The target is an SCP2 domain-containing protein from Thermocladium.

Target sequence: MSSEDPIQLLSNLIDANKQKIAEKMKNVDKVFQFQGSNLEAFYVQIKGGTASVVKGVHSSPNLSISISRDNLIKLIKGELDPISAFFKGQLMITKGNPMEAMDLINLMK

Starting nanobody, numbered sequentially along the chain: DVQLVESGGGSVQAGGSLRLSCAASGRDFSDFYFAWFRQAPGKEREFVVAIMGSGDEKSYADSVKGRFTISVDNAKDTVYLQMNSLKPEDTAVYYCAARQYDYATGKLQSYWGLGTQVTVSS

Backbone model:
């Protein structure tokens, strides 16, 4: 198990991309729920040109993602490709249309 | 009610090229995730490449990166796999796969073609 914290890694990534999010995602209003093995549940909210990471379970996410802690770390670091992970079952969509993930994918690039 | 039909398979010498096609019938194409998988005799089916129906995102297995190119023609509802610099190790049945979210059922649907044979002679 990696000692890295995926919530902290994702928060750092959001901070690093703050200007891109403000400019490119100002019209996005979506909630992305994350859960999985060895992973504390949390969600990412993108709204009004900002993104935040919130611990817990949102009542009405646009997309719910099941992914292990280790695979999420690889995903954030660019070591795991989200499309291949989706087809291989390493990343599963448990609620919502996978096309909703495009904003999340673009945020992490 | 979605059918995937592969074509373009055949036999070729090592170093040669083939282009596979996967036609999706019955539905709007832009809404799908597509992939190619392959299965050699006595081996498990393995991932080759995937693309979003929009064409924005692509993913290649390491063993084919730089040699294979996936693309989508939304006007023809067809996904293509251009295979260059073919090796005997690429010999397999190639399967087109697709996934689409069905708003009516709230579930992710998966579809598979019947496969097309690719044989690469040394």
């Amino acid at each position: 198990m990696s000692s890295e914290d995926p919530i902290q890694l994702l928060s750092n990534l959001i901070d690093a991309n703050k200007q891109k999010i403000a400019e490119k995602m100002k019209n996005v209003d979506k909630v992305f729920q994350f859960q999985g093995s060895n992973l504390e549940a949390f969600y990412v909210q993108i709204k009004g040109g900002t993104a935040s990471v919130v611990k817990g379970v949102h009542s009405s996410p646009n997309l719910s993602i099941s992914i292990s802690r280790d695979n999420l770390i690889k995903l954030i670091k660019g070591e795991l490709d989200p499309i291949s992970a989706f087809f291989k079952g390493q990343l599963m969509i448990t609620k919502g249309n996978p096309m909703e993930a495009m904003d999340l994918i673009n945020l992490m690039k | 009610d979605v059918q995937l039909v592969e074509s373009g398979g055949g036999s070729v010498q090592a170093g040669g090229s083939l282009r596979l096609s996967c036609a999706a019938s019955g539905r709007d194409f832009s809404d799908f995730y597509f992939a190619w998988f392959r299965q050699a005799p006595g081996k498990e089916r393995e991932f080759v490449v995937a693309i979003m129906g929009s064409g924005d995102e692509k993913s290649y297995a390491d063993s084919v990166k730089g040699r294979f190119t996936i693309s989508v023609d939304n006007a023809k509802d067809t996904v293509y796999l251009q295979m260059n610099s073919l090796k005997p190790e690429d010999t397999a049945v190639y399967y087109c796969a697709a996934r689409q979210y069905d708003y009516a059922t709230g579930k992710l649907q998966s579809y598979w073609g019947l496969g097309t044979q690719v044989t690469v002679s040394s």

All that is said here about binding rests on a predicted interface score, and the structures too are computed rather than measured.

The first design combines E57R in CDR2 with L108V in CDR3, and computed binding goes up sharply. Glu57 pairs with the target's Lys109 and lies against Ile83 and Met102, whereas Arg57 forms a salt bridge to the target's Asp103 and rests on Met99. The shorter Val108 keeps the target's Pro98 but gives up Phe86, and the binder's Arg99 gains a hydrogen bond to the backbone of the target's Phe87. The new charge pair plausibly helps, although neither swap can be credited alone. Both are kept in the running best.

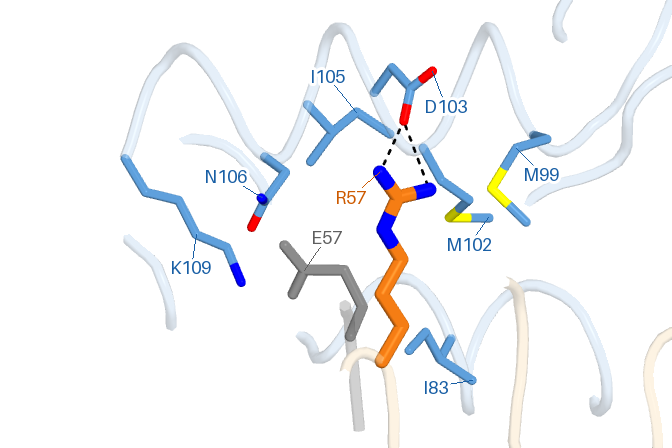
E57R near the target's Met99, Asp103 and Lys109, with the old side chain gray, the new one orange and target residues blue. The close-ups each come from a single predicted structure, whose polar contacts are dashed; some don't hold up in repeat predictions, and the text doesn't count them.

R99S and Y101L, both in CDR3, give a design that is far less likely to bind, by the model. In the running best, Arg99 lies against the target's Phe86 and Phe87, and Tyr101 covers its Gly96, Asn97 and Pro98. With the smaller replacements, no reliable binding position emerges. Lost surface coverage is a likely cause, but the blame cannot be divided.

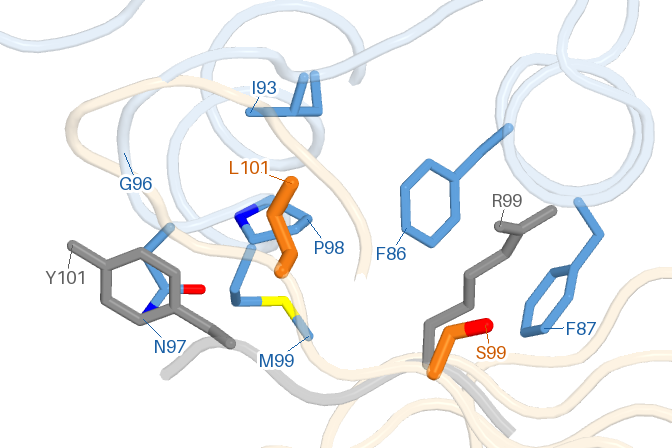
R99S and Y101L laid onto the earlier pose, beside the target's Phe86, Phe87 and Pro98.

With R57Y, the design comes out far behind in the prediction. Tyrosine touches the target's Ile83 and Ile105 instead of Met99, and the salt bridge to Asp103 is gone. The binder's Met52 and Ser59 also lose contact with the target's Phe86 and Ile83, respectively. New hydrophobic contacts seem a poor substitute for the charge pair.

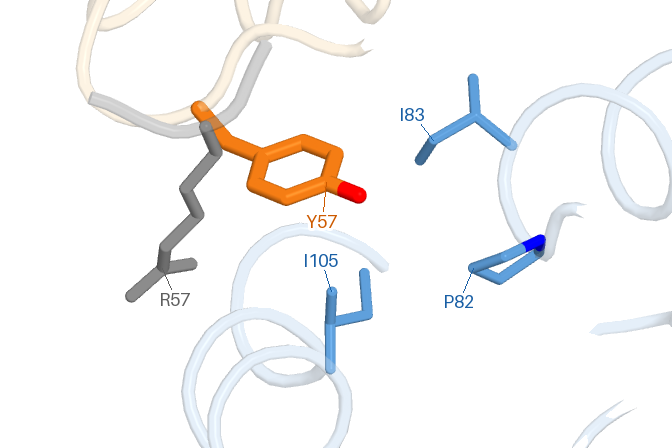
R57Y by the target's Pro82, Ile83 and Ile105, with the old binder laid onto the new pose.

F29P in CDR1 makes the design superior by the score, and it joins the running best. Neither phenylalanine nor proline here touches the target consistently, and the binder's Tyr33 and Tyr103 both lose hydrogen bonds to the target's Asn97. The contacts do not explain the gain. Proline restricts the backbone, so an effect on loop shape is conceivable.

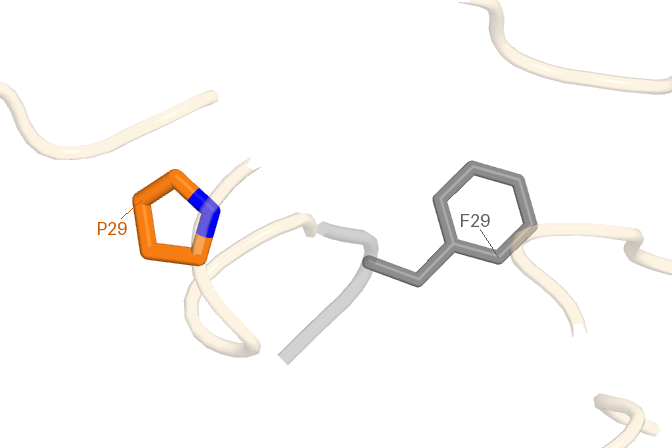
F29P with the old binder laid onto the new pose and no target residue close enough to draw.

Computed binding goes down steeply with Y33R, also in CDR1. Tyr33 sits against the target's Phe87, Pro98 and Met99, and arginine keeps Phe87 and Met99 but loses Pro98. A flexible, charged side chain probably suits this nonpolar patch less well than a flat ring, even though the binder's Tyr103 regains its bond to the target's Asn97.

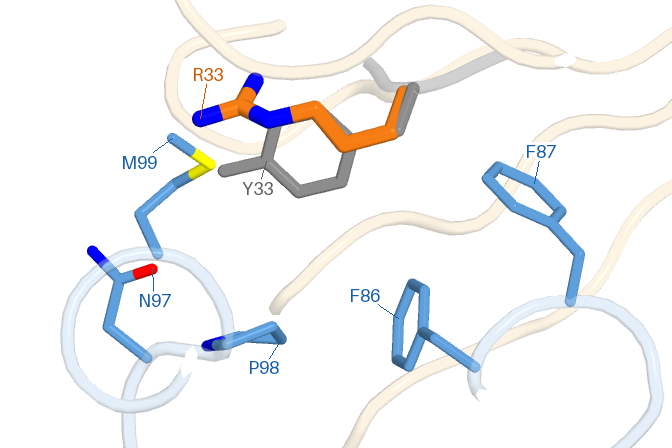
Y33R among the target's Phe86, Phe87, Pro98 and Met99.

Pairing S59D in CDR2 with G106N in CDR3 yields a design far inferior by the score. Ser59 hydrogen-bonds to the target's Asp81 and touches Ile83. Aspartate bonds to the target's Ser84 instead and puts a negative charge beside Asp81. The binder's Asn106 preserves glycine's backbone bond to the target's Gly96 and adds a further bond to that residue. Repulsion at position 59 is the natural suspect, though the swaps are not separated.

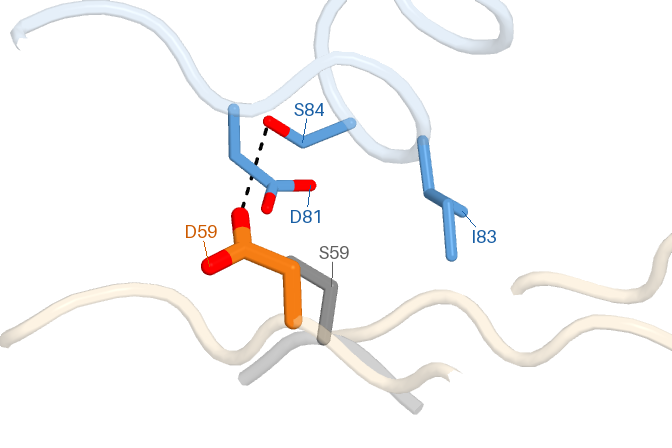
S59D next to the target's Asp81, Ile83 and Ser84.

The design carrying Y33F comes out behind in the prediction. Without the hydroxyl, the ring keeps its partners and also reaches the target's Phe86 and Met102. However, the binder's Met52 loses the target's Phe86 and Phe87, and Arg57 loses Met99. The wider contact of one residue may come at its neighbours' expense.

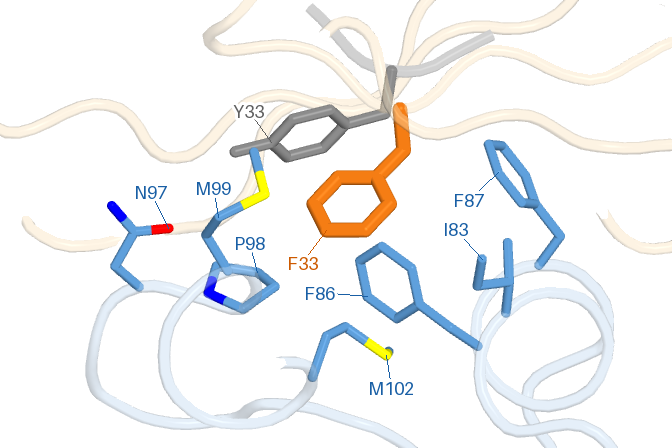
Y33F with the target's Phe86, Phe87, Pro98, Met99 and Met102.

S59G leaves the nanobody much less likely to bind, by the model. Glycine has no hydroxyl to offer the target's Asp81 and only grazes that residue and Ile83. Farther off, the backbone bond between the binder's Gly106 and the target's Gly96 disappears. Small as it is, serine appears to help hold the binder in register.

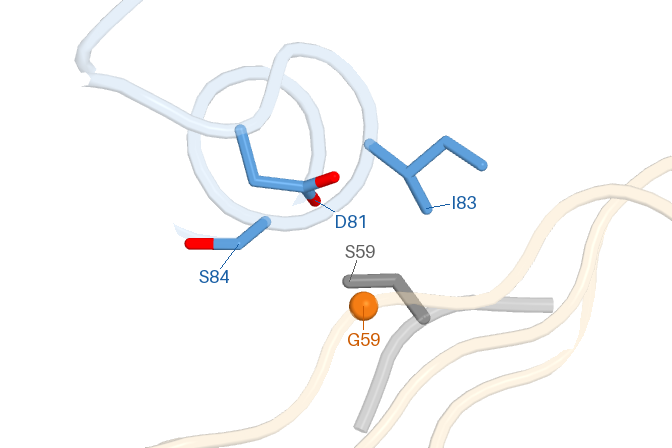
S59G beside the target's Asp81, Ile83 and Ser84.

Y101M brings a large fall in computed binding. Where the tyrosine ring covers the target's loop from Gly96 to Pro98, methionine finds no lasting contact. The whole binder shifts, with its Phe47 and Ala50 leaving the target's Lys88 and Phe87 for Ile83. Together with the earlier design containing leucine here, this suggests that a broad ring is needed and hydrophobicity alone is insufficient.

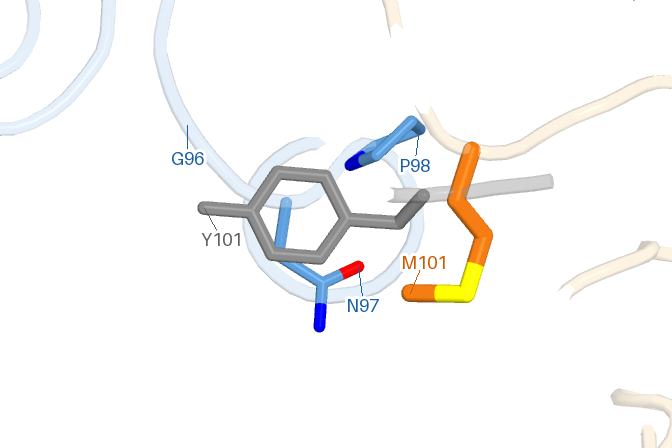
Y101M near the target's Gly96, Asn97 and Pro98.

By the score, a design with S59Y is markedly inferior. Tyrosine touches the target's Ile83 and Asn106 but does not reproduce serine's bond to Asp81, and the binder's Ala50 and Met52 both come off the target's Phe87. The ring probably carries its hydroxyl too far out and disturbs the surrounding fit.

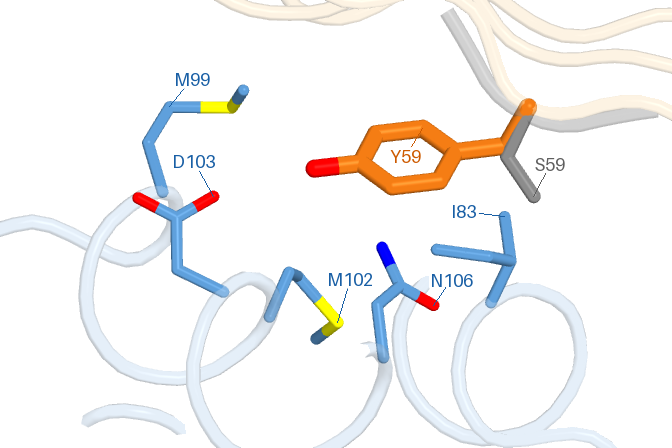
S59Y near the target's Ile83, Met102 and Asn106, with the old binder laid onto the new pose.

A98I in CDR3 puts the design far behind in the prediction. Ala98 only brushes the target's Phe87, and the larger isoleucine makes no consistent contact with the target, while the binder's Met52 loses Phe87. The cost may be indirect, with extra bulk at the base of the loop upsetting its arrangement.

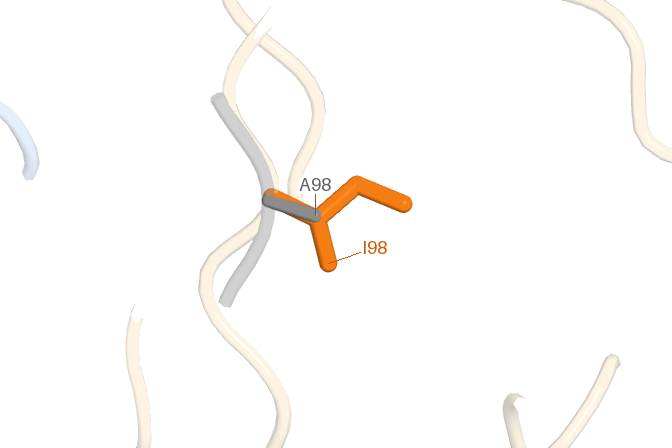
A98I, with no target residue near enough to be shown.

For A98S, computed binding also goes down, though less than with isoleucine. Serine has no persistent target contact either, and the binder's Tyr33 recovers its bond to the target's Asn97. These contacts leave the decline unexplained, but the position may prefer a side chain that is both small and nonpolar.

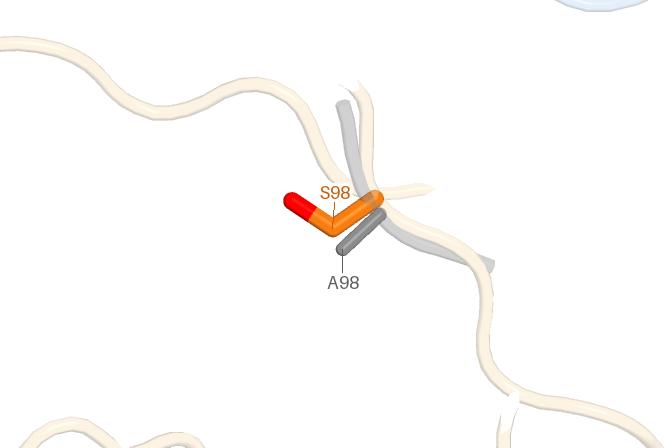
A98S, with no target residue within drawing range.

S59T together with A98V makes binding far less likely, by the model. Threonine stays against the target's Ile83 but, despite its hydroxyl, loses the bond to Asp81. Valine, like alanine, just skims the target's Phe87. CDR3 also loosens, as Arg99, Gly106 and Val108 lose their links to the target's Phe87 backbone, Gly96 and Pro98, respectively. Either branched side chain could be responsible.

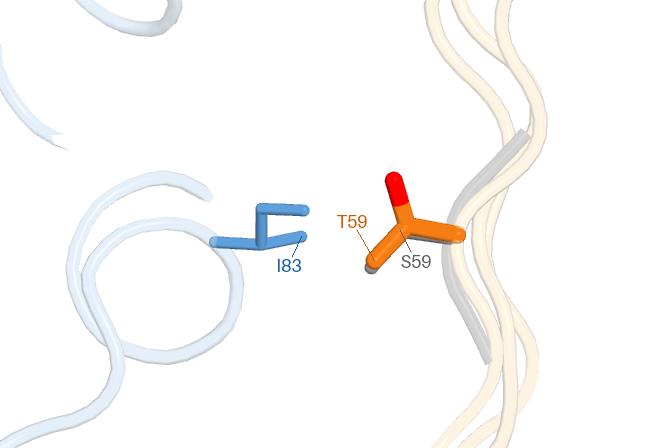
S59T at the target's Ile83, with the old binder laid onto the new pose.

The R57H design is inferior by the score, and by a wide margin. Histidine still reaches the target's Asp103, but a hydrogen bond replaces the salt bridge and the contact with Met99 is lost. The binder's Met52 also leaves the target's Phe86 and Phe87. As with tyrosine, the likely deficit is arginine's combination of reach and positive charge, since histidine is shorter and mostly neutral.

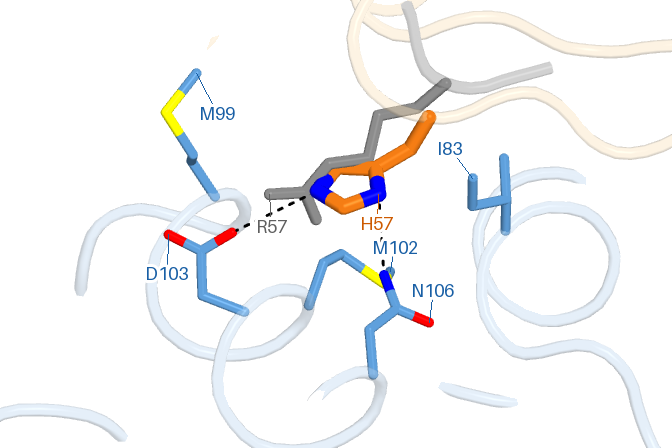
R57H near the target's Met99, Met102 and Asp103.

With S59N, computed binding drops a long way. The model cannot place this binder with confidence, so there are no new contacts to interpret. Asparagine can donate hydrogen bonds, but its longer amide may not fit where serine meets the target's Asp81 and Ile83.

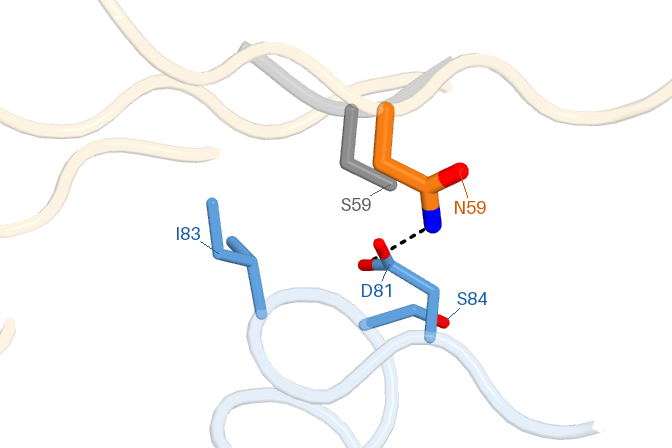
S59N alongside the target's Asp81, Ile83 and Ser84.

The design with G106D comes out ahead in the prediction and becomes the running best. Aspartate retains glycine's backbone bond to the target's Gly96 and adds a salt bridge to the neighbouring Lys95. The gain probably comes from adding a complementary charge without disturbing the existing backbone pairing.

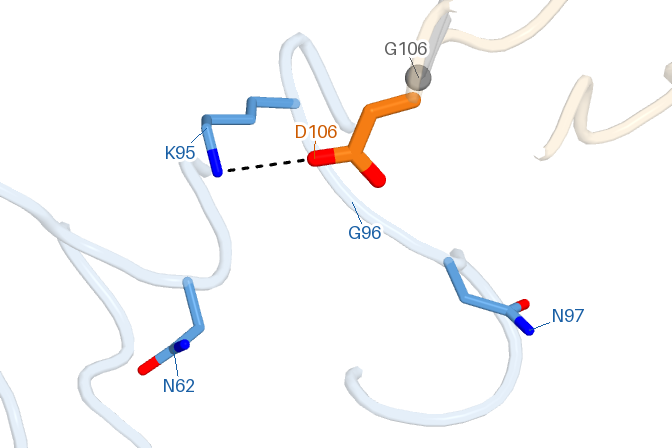
G106D beside the target's Asn62, Lys95, Gly96 and Asn97.

Y33F, now made alongside Asp106, again gives a design less likely to bind, by the model. Here tyrosine touches the target's Phe87 and Met99, and phenylalanine extends this to Phe86, Pro98 and Met102. Once more the binder's Met52 loses both target phenylalanines and Arg57 loses Met99. The recurrence supports the inference that tyrosine fits better with its neighbours, even though it touches less of the target.

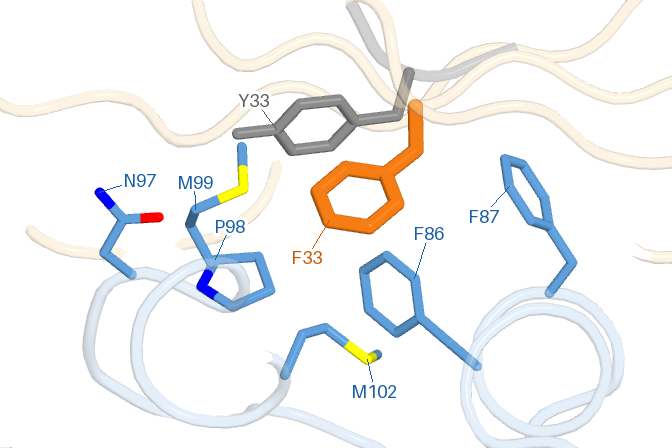
Y33F amid the target's Phe86, Phe87, Pro98, Met99 and Met102.

The best design overall carries F29P, E57R, G106D and L108V. It is far superior to the start by the score, and its interface is predicted with confidence.

Final sequence: DVQLVESGGGSVQAGGSLRLSCAASGRDPSDFYFAWFRQAPGKEREFVVAIMGSGDRKSYADSVKGRFTISVDNAKDTVYLQMNSLKPEDTAVYYCAARQYDYATDKVQSYWGLGTQVTVSS

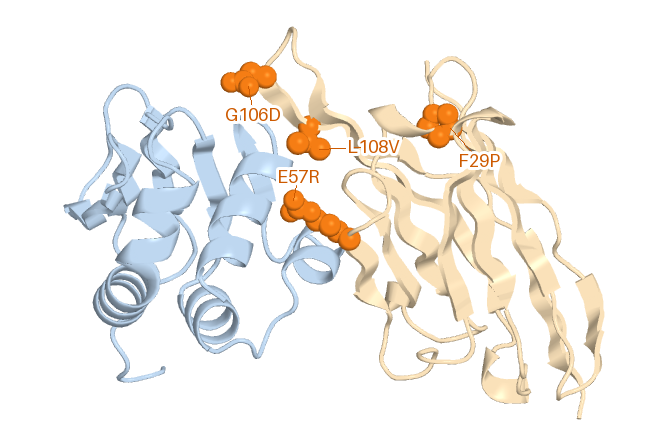
The whole final complex, with the target pale blue, the binder pale orange and side chains that differ from the start as orange spheres.

The predictions favor a binder that closely covers the target's hydrophobic patch of Ile83, Phe86, Phe87, Pro98, Met99 and Met102. The binder's Tyr33, Ala35, Phe37, Ala50, Met52 and Arg99 gather around Phe87, while Phe47 rests on the target's Ser84 and Lys88. Tyrosine is preferred at position 33, and at 101, where it covers the target's Gly96 to Pro98. Valine at 108 maintains contact with Pro98, though its own contribution is not isolated.

Around this patch, the model favors precisely matched polar side chains: a long, positive arginine at 57 for the target's Asp103, a small serine at 59 for Asp81, and an acidic residue at 106 for Lys95, with the backbone bond to Gly96 intact. Alanine at 98 and proline at 29 are also preferred, perhaps for loop shape. The predictions argue against rings at 57, a charge or loss of the hydroxyl at 33, aliphatic replacements at 101, added bulk or polarity at 98, and every tested departure from serine at 59. Extra contacts deserve caution when they pull the binder's Met52 away from the target's phenylalanines.